The target is a RelE/ParE family toxin of a type II toxin-antitoxin system from Planctomycetota, possibly a single domain of the protein. Its binding site is mostly helical, with an adjoining strand, and mixes hydrophobic and charged side chains. The binder is a 114-residue nanobody.

Target sequence: MSYDVVILRRAEEQLVEIATWISQRSLDGAARWLDAFDAATHQLRENPLNSSLAPEDEFVETEIRHVFFRTRRGATYRAIFTIIDREVRVLQVRGPGQSLVRPEDLPK

Starting nanobody: QVQLVESGGGLVQAGGSLRLSCAASGSTSSPRFMGWYRQAPGKQRELVAAIVFERTPLYADSVKGRFTLSRDNAKNTVYLQMNSLKPEDTAVYYCNVRSQMRYWGQGTQVTVSS

Predicted structure:
Amino acid sequence: MSYDVVILRRAEEQLVEIATWISQRSLDGAARWLDAFDAATHQLRENPLNSSLAPEDEFVETEIRHVFFRTRRGATYRAIFTIIDREVRVLQVRGPGQSLVRPEDLPK
Amino acid sequence: QVQLVESGGGLVQAGGSLRLSCAASGSTSSPRFMGWYRQAPGKQRELVAAIVFERTPLYADSVKGRFTLSRDNAKNTVYLQMNSLKPEDTAVYYCNVRSQMRYWGQGTQVTVSS
């Protein structure tokens, strides 16, 4: 049985912002980055519990996990998600050096 | 299952225009990526234009100002309007849609003669 992966509004905005930023130098680079994100979320459809708890998990009662993704020559990003029933809800996408998601921006 | 059908390719003189269509049949949840790739003989496939999450389209530098990507949600169709075509635009053009799964069209040939 697989999970449904849902990209929430804030994560969607972040994906567009990052892809647009990458595309200013290379549209092919943006496409490869989106492929990396797609591959990571595809794995979550099958086994999201295999992903580690995110540092943000320490600040809220809801279980918060993350999965890393990158292109071969690119920086490492992470998708931050929670699991509700059969849904993997992608909450945010963070790049290298970004601070943790604030507790008020996480589900309680 | 989703099937993508490309149309609108063909032979055109340099400076001319073509409009490619990619119609999706079958059930697709809100796709997070809809775009066009092209591949010329002996070259790697490259992304030409894409819409990510129904936002403003992104374009390769080589086609900016000449190509326009648009979407008709009612028809589940994406269009690539190609103006001021150059011989360098000669390639097989492939539609790509990504949702829970990645879908590719079979390709449509665009040939620009001088």

Numbering runs sequentially along each chain, without an antibody scheme. All structures and effects on binding described here are computed, and none is measured in a laboratory. Each variant is built on and compared with the reference, the best design up to that point.

## Variant 1

What does R55P + L58P do in the nanobody's CDR2?

Prediction: The variant ranks lower, with no reliable pose. In the reference, R55 forms a salt bridge with target E12 and touches V16, while L58 rests on target T20 and L27. Prolines remove that charge and reach and may distort the loop, though neither can be blamed alone.

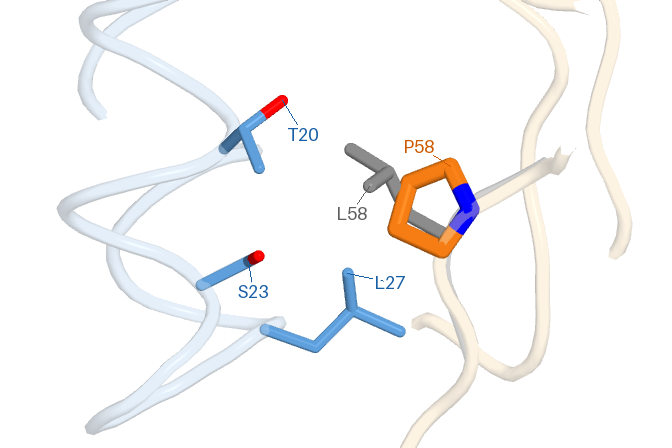
L58P overlaid on the reference pose near target T20, S23 and L27, with the old side chain gray, the new one orange and target residues blue. Each close-up shows one of several predicted models, with close polar atoms joined by dashes; the text goes by what most predictions agree on, which may be fewer bonds.

## Variant 2

How does F33H + R55L fare, changing CDR1 and CDR2?

Prediction: The pair is expected to reduce affinity, and its placement is uncertain. Binder F33 lies against target L34, and histidine is more polar. Leucine cannot replace the R55 salt bridge to target E12. Either could be responsible.

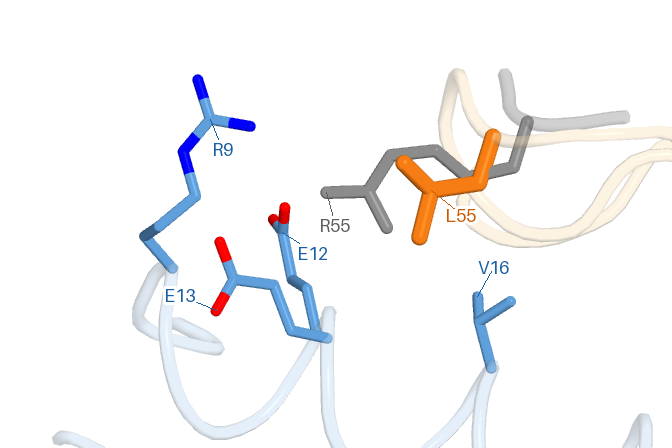
R55L near target R9, E12, E13 and V16.

## Variant 3

What comes of V52L in CDR2?

Prediction: It is expected to enhance affinity greatly and becomes the reference. Valine reaches only target L34, whereas leucine touches both V16 and L34, probably filling the hydrophobic space between them. Binder R32 also gains packing against target T41, and binder Q100 against D4 and V5.

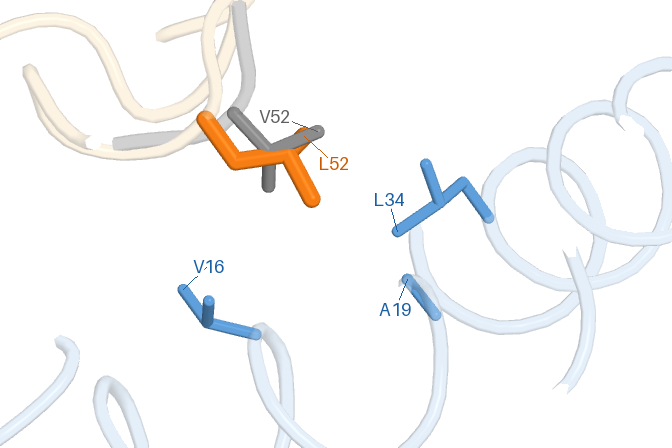
V52L among target V16, A19 and L34.

## Variant 4

Where does R55N + Q100D, in CDR2 and CDR3, rank?

Prediction: It ranks lower. N55 gives up target E12 and V16. Binder Q100 lies along target D4 and V5 and hydrogen-bonds to the V5 backbone and R45, but D100 keeps just a backbone hydrogen bond with R45. Binder L52 also loses target L34, and gains elsewhere apparently fail to compensate.

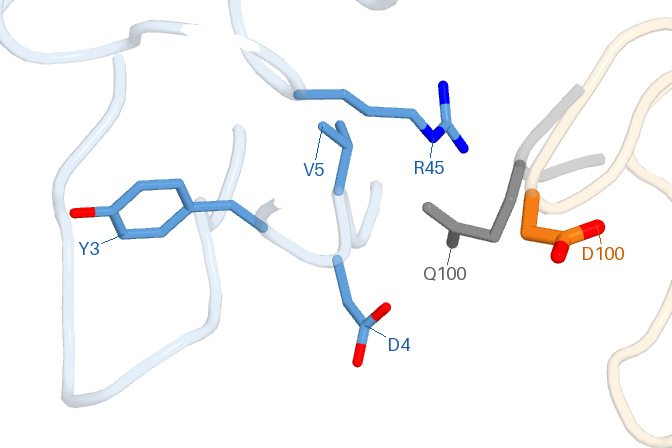
Q100D near target Y3, D4, V5 and R45.

## Variant 5

What happens with L52G?

Prediction: Affinity is expected to drop sharply, and no dependable pose emerges. Glycine has no side chain to span target V16 and L34, so it probably leaves a gap.

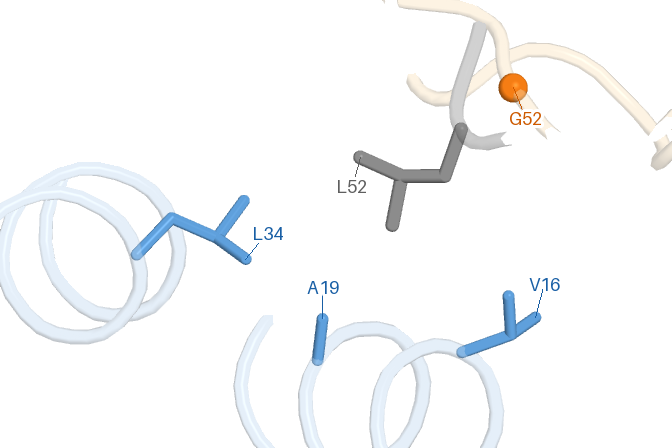
L52G overlaid on the reference pose beside target V16, A19 and L34.

## Variant 6

What is the effect of F53R + Y59M in CDR2?

Prediction: The variant ranks far lower. The F53 ring contacts target I7, E12, L15 and V16, of which arginine keeps only V16. Binder R32 shifts from target I7 and T41 toward E12 and L15. Position 59 grazes target L27 either way, so losing the ring is the likelier cause.

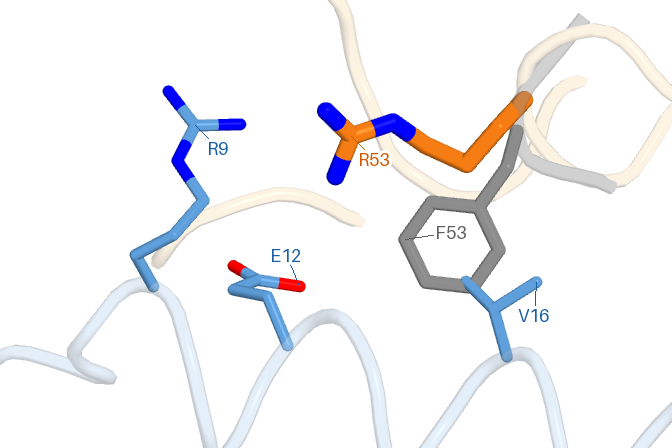
F53R near target R9, E12 and V16, with the old binder overlaid on the new pose.

## Variant 7

How does L52D compare?

Prediction: It is expected to reduce affinity greatly, and the pose is unresolved. Burying a charge between target V16 and L34, where leucine sits, would likely cost hydration with no partner to repay it.

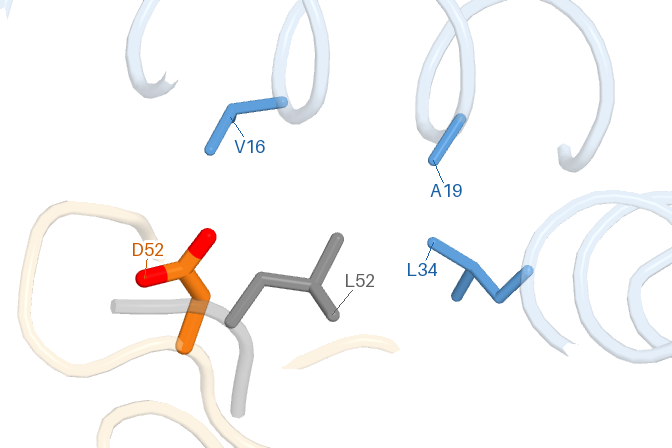
L52D overlaid on the reference pose beside target V16, A19 and L34.

## Variant 8

What does R98I + Q100P do in CDR3?

Prediction: This pair ranks lower. Binder R98 forms salt bridges with target D35 and D38, and Q100 engages target D4, V5 and R45. Neither replacement holds a steady contact, although binder R102 picks up target D38. The two losses cannot be separated here.

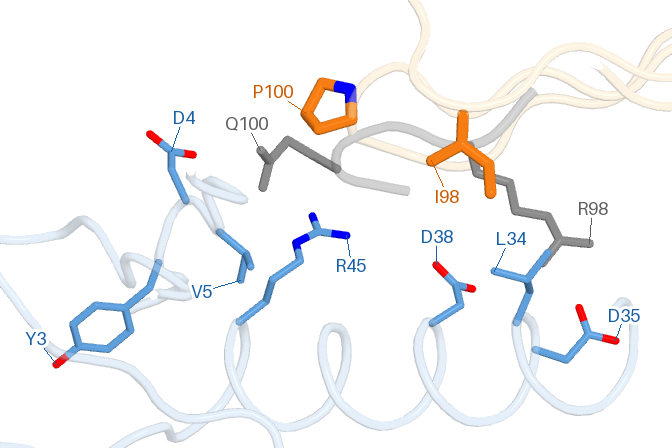
R98I + Q100P near target Y3, D4, V5, L34, D35, D38 and R45.

## Variant 9

What follows from F33Y in CDR1?

Prediction: A large fall in affinity is expected. Phenylalanine sits against target L34, while tyrosine only brushes it. Binder R32 loses target T41, and Q100 loses D4, suggesting that the added hydroxyl displaces nearby contacts.

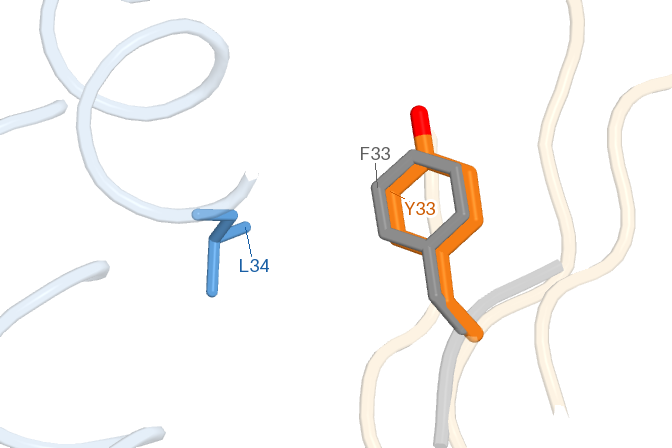
F33Y beside target L34.

## Variant 10

How does F53N fare?

Prediction: It ranks far lower and has no trustworthy pose. Small, polar asparagine probably cannot cover target I7, E12, L15 and V16 as the ring does. This single substitution supports the importance of F53 itself.

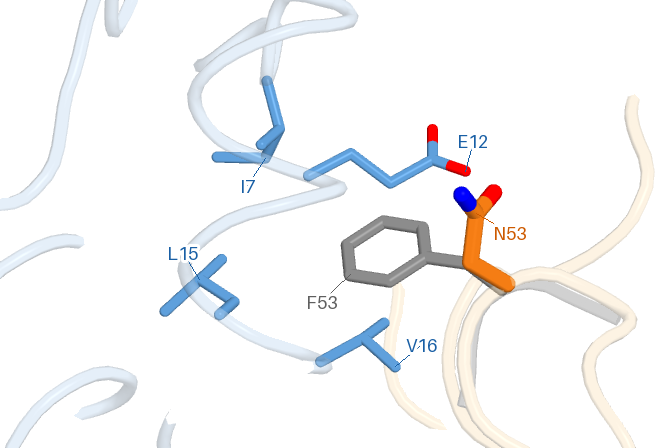
F53N overlaid on the reference pose near target I7, E12, L15 and V16.

## Variant 11

What comes of L52Q?

Prediction: Much weaker binding is expected, without a settled pose. Glutamine has enough length, but its polar amide seems ill suited to leucine's place between target V16 and L34.

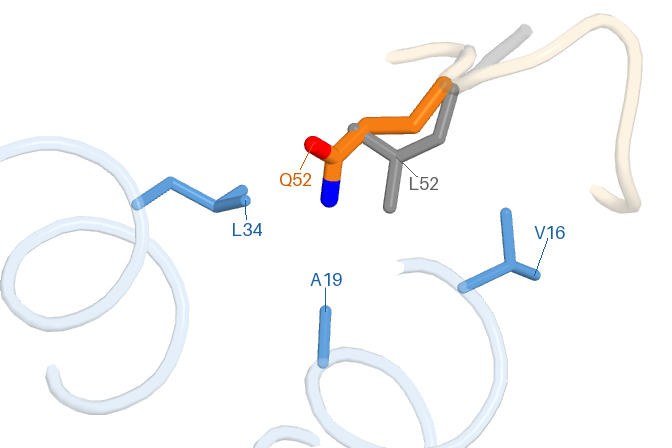
L52Q overlaid on the reference pose beside target V16, A19 and L34.

## Variant 12

Where does F33N rank?

Prediction: It ranks far lower. Asparagine loses the ring's contact with target L34 and finds no steady substitute, perhaps because it is too short. Binder R32 also trades target I7, D38 and T41 for a salt bridge with E12.

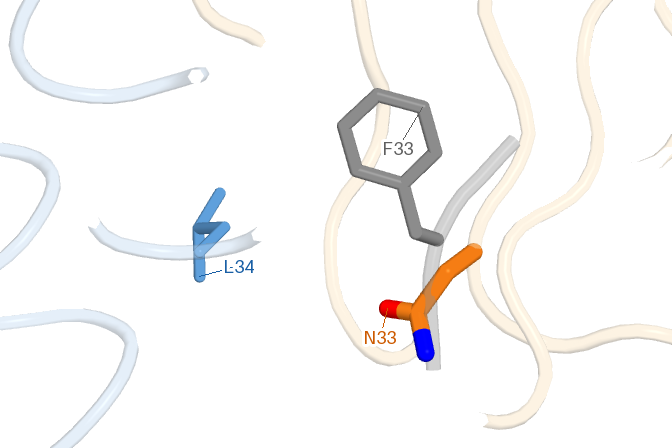
F33N beside target L34.

## Variant 13

What happens with L52I?

Prediction: It is expected to reduce affinity substantially. Isoleucine still touches target V16 and L34, so its own contacts do not explain the drop. However, binder R32 loses target T41 and R55 loses its E12 salt bridge. Branching close to the backbone, as in valine, may alter how the nanobody seats.

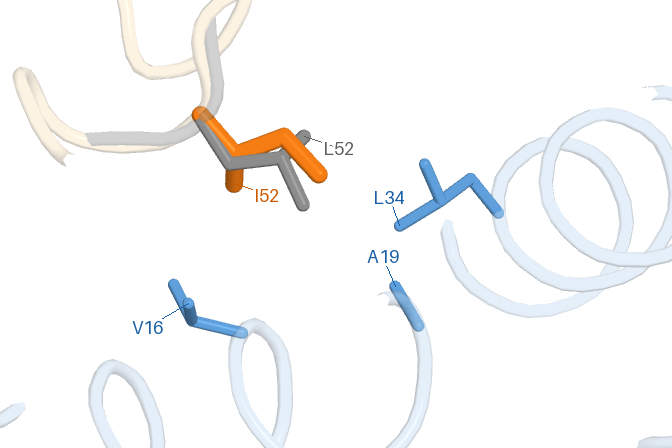
L52I among target V16, A19 and L34.

## Variant 14

What is the effect of F33R + R98V, in CDR1 and CDR3?

Prediction: The pair is expected to enhance affinity and becomes the reference. R33 preserves the contact with target L34 and adds salt bridges to D35 and D38, the partners R98 gives up. V98 only skims D38. Arginine's long stem and charged tip plausibly suit this border between hydrophobic and acidic surface, but neither substitution is tested alone.

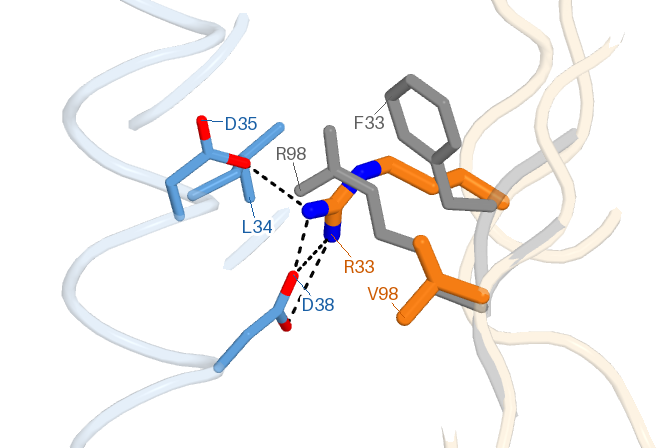
F33R + R98V near target L34, D35 and D38.

## Variant 15

How does E54D + M101D, in CDR2 and CDR3, compare?

Prediction: The ranking is essentially unchanged, and the reference stays. Position 54 has no steady target contact either way. M101 lies against target H42, whereas D101 forms a salt bridge with R45. Binder Q100 loses target D4 and swaps its R45 hydrogen bond for a backbone one, so gains and losses may cancel.

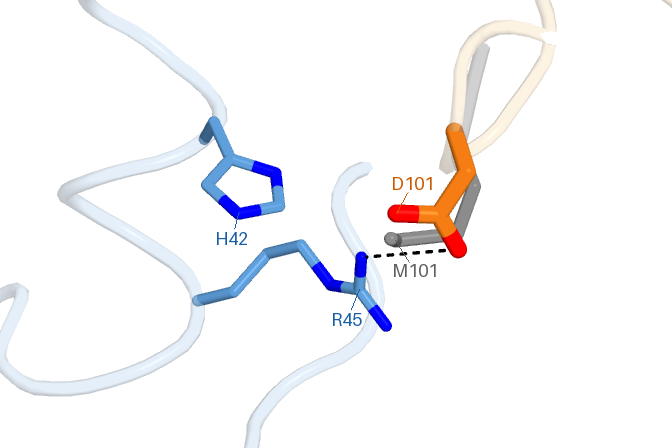
M101D near target H42 and R45.

## Variant 16

What does L58Y + V98T do, in CDR2 and CDR3?

Prediction: It ranks lower. Y58 retains leucine's contacts with target T20 and L27, adding S23 and a hydrogen bond to T20. T98 sits more closely against target D38 than valine does. These added contacts do not explain the decline.

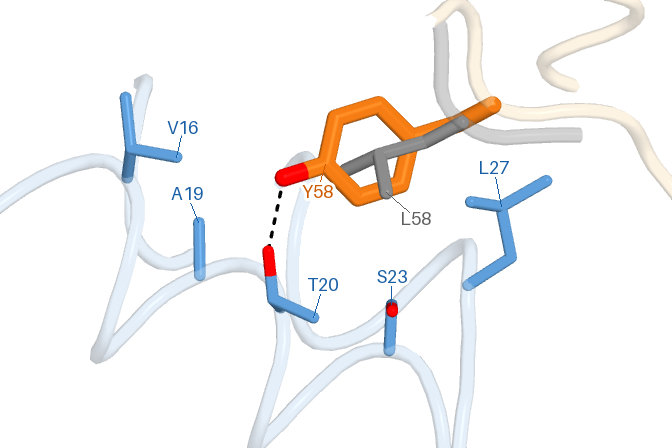
L58Y near target V16, A19, T20, S23 and L27.

## What the predictions favor

The best design carries F33R + V52L + R98V. It ranks far higher than the start, and its modelled interface is confident.

Final nanobody: QVQLVESGGGLVQAGGSLRLSCAASGSTSSPRRMGWYRQAPGKQRELVAAILFERTPLYADSVKGRFTLSRDNAKNTVYLQMNSLKPEDTAVYYCNVVSQMRYWGQGTQVTVSS

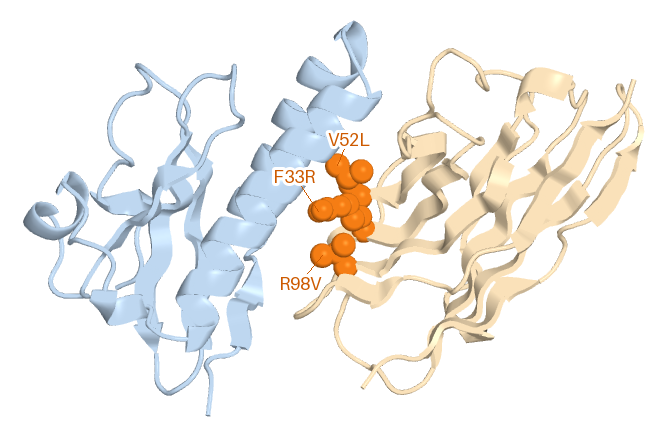
The final complex, with the target pale blue, the binder pale orange and side chains that differ from the start as orange spheres.

The predictions favor a closely fitted hydrophobic center. Binder position 52 needs leucine across target V16 and L34, and position 53 favors phenylalanine over target I7, L15 and V16. Binder L47 and L58 extend this surface to target L27.

Around it, arginines meet the target's acids: binder R32, R33 and R102 at the D35 and D38 patch, and R55 at E12. Position 33 does best with side chains that stay against target L34, either phenylalanine or, alongside V98, arginine. Binder Q100 supplies hydrogen bonds to target V5 and R45.

The substitutions to avoid are glycine, polar residues, valine or isoleucine at 52, asparagine at 33 or 53, and tyrosine at 33. Replacing R55, L58 or Q100, or putting arginine at 53, also ranks lower, though that evidence comes only from paired substitutions.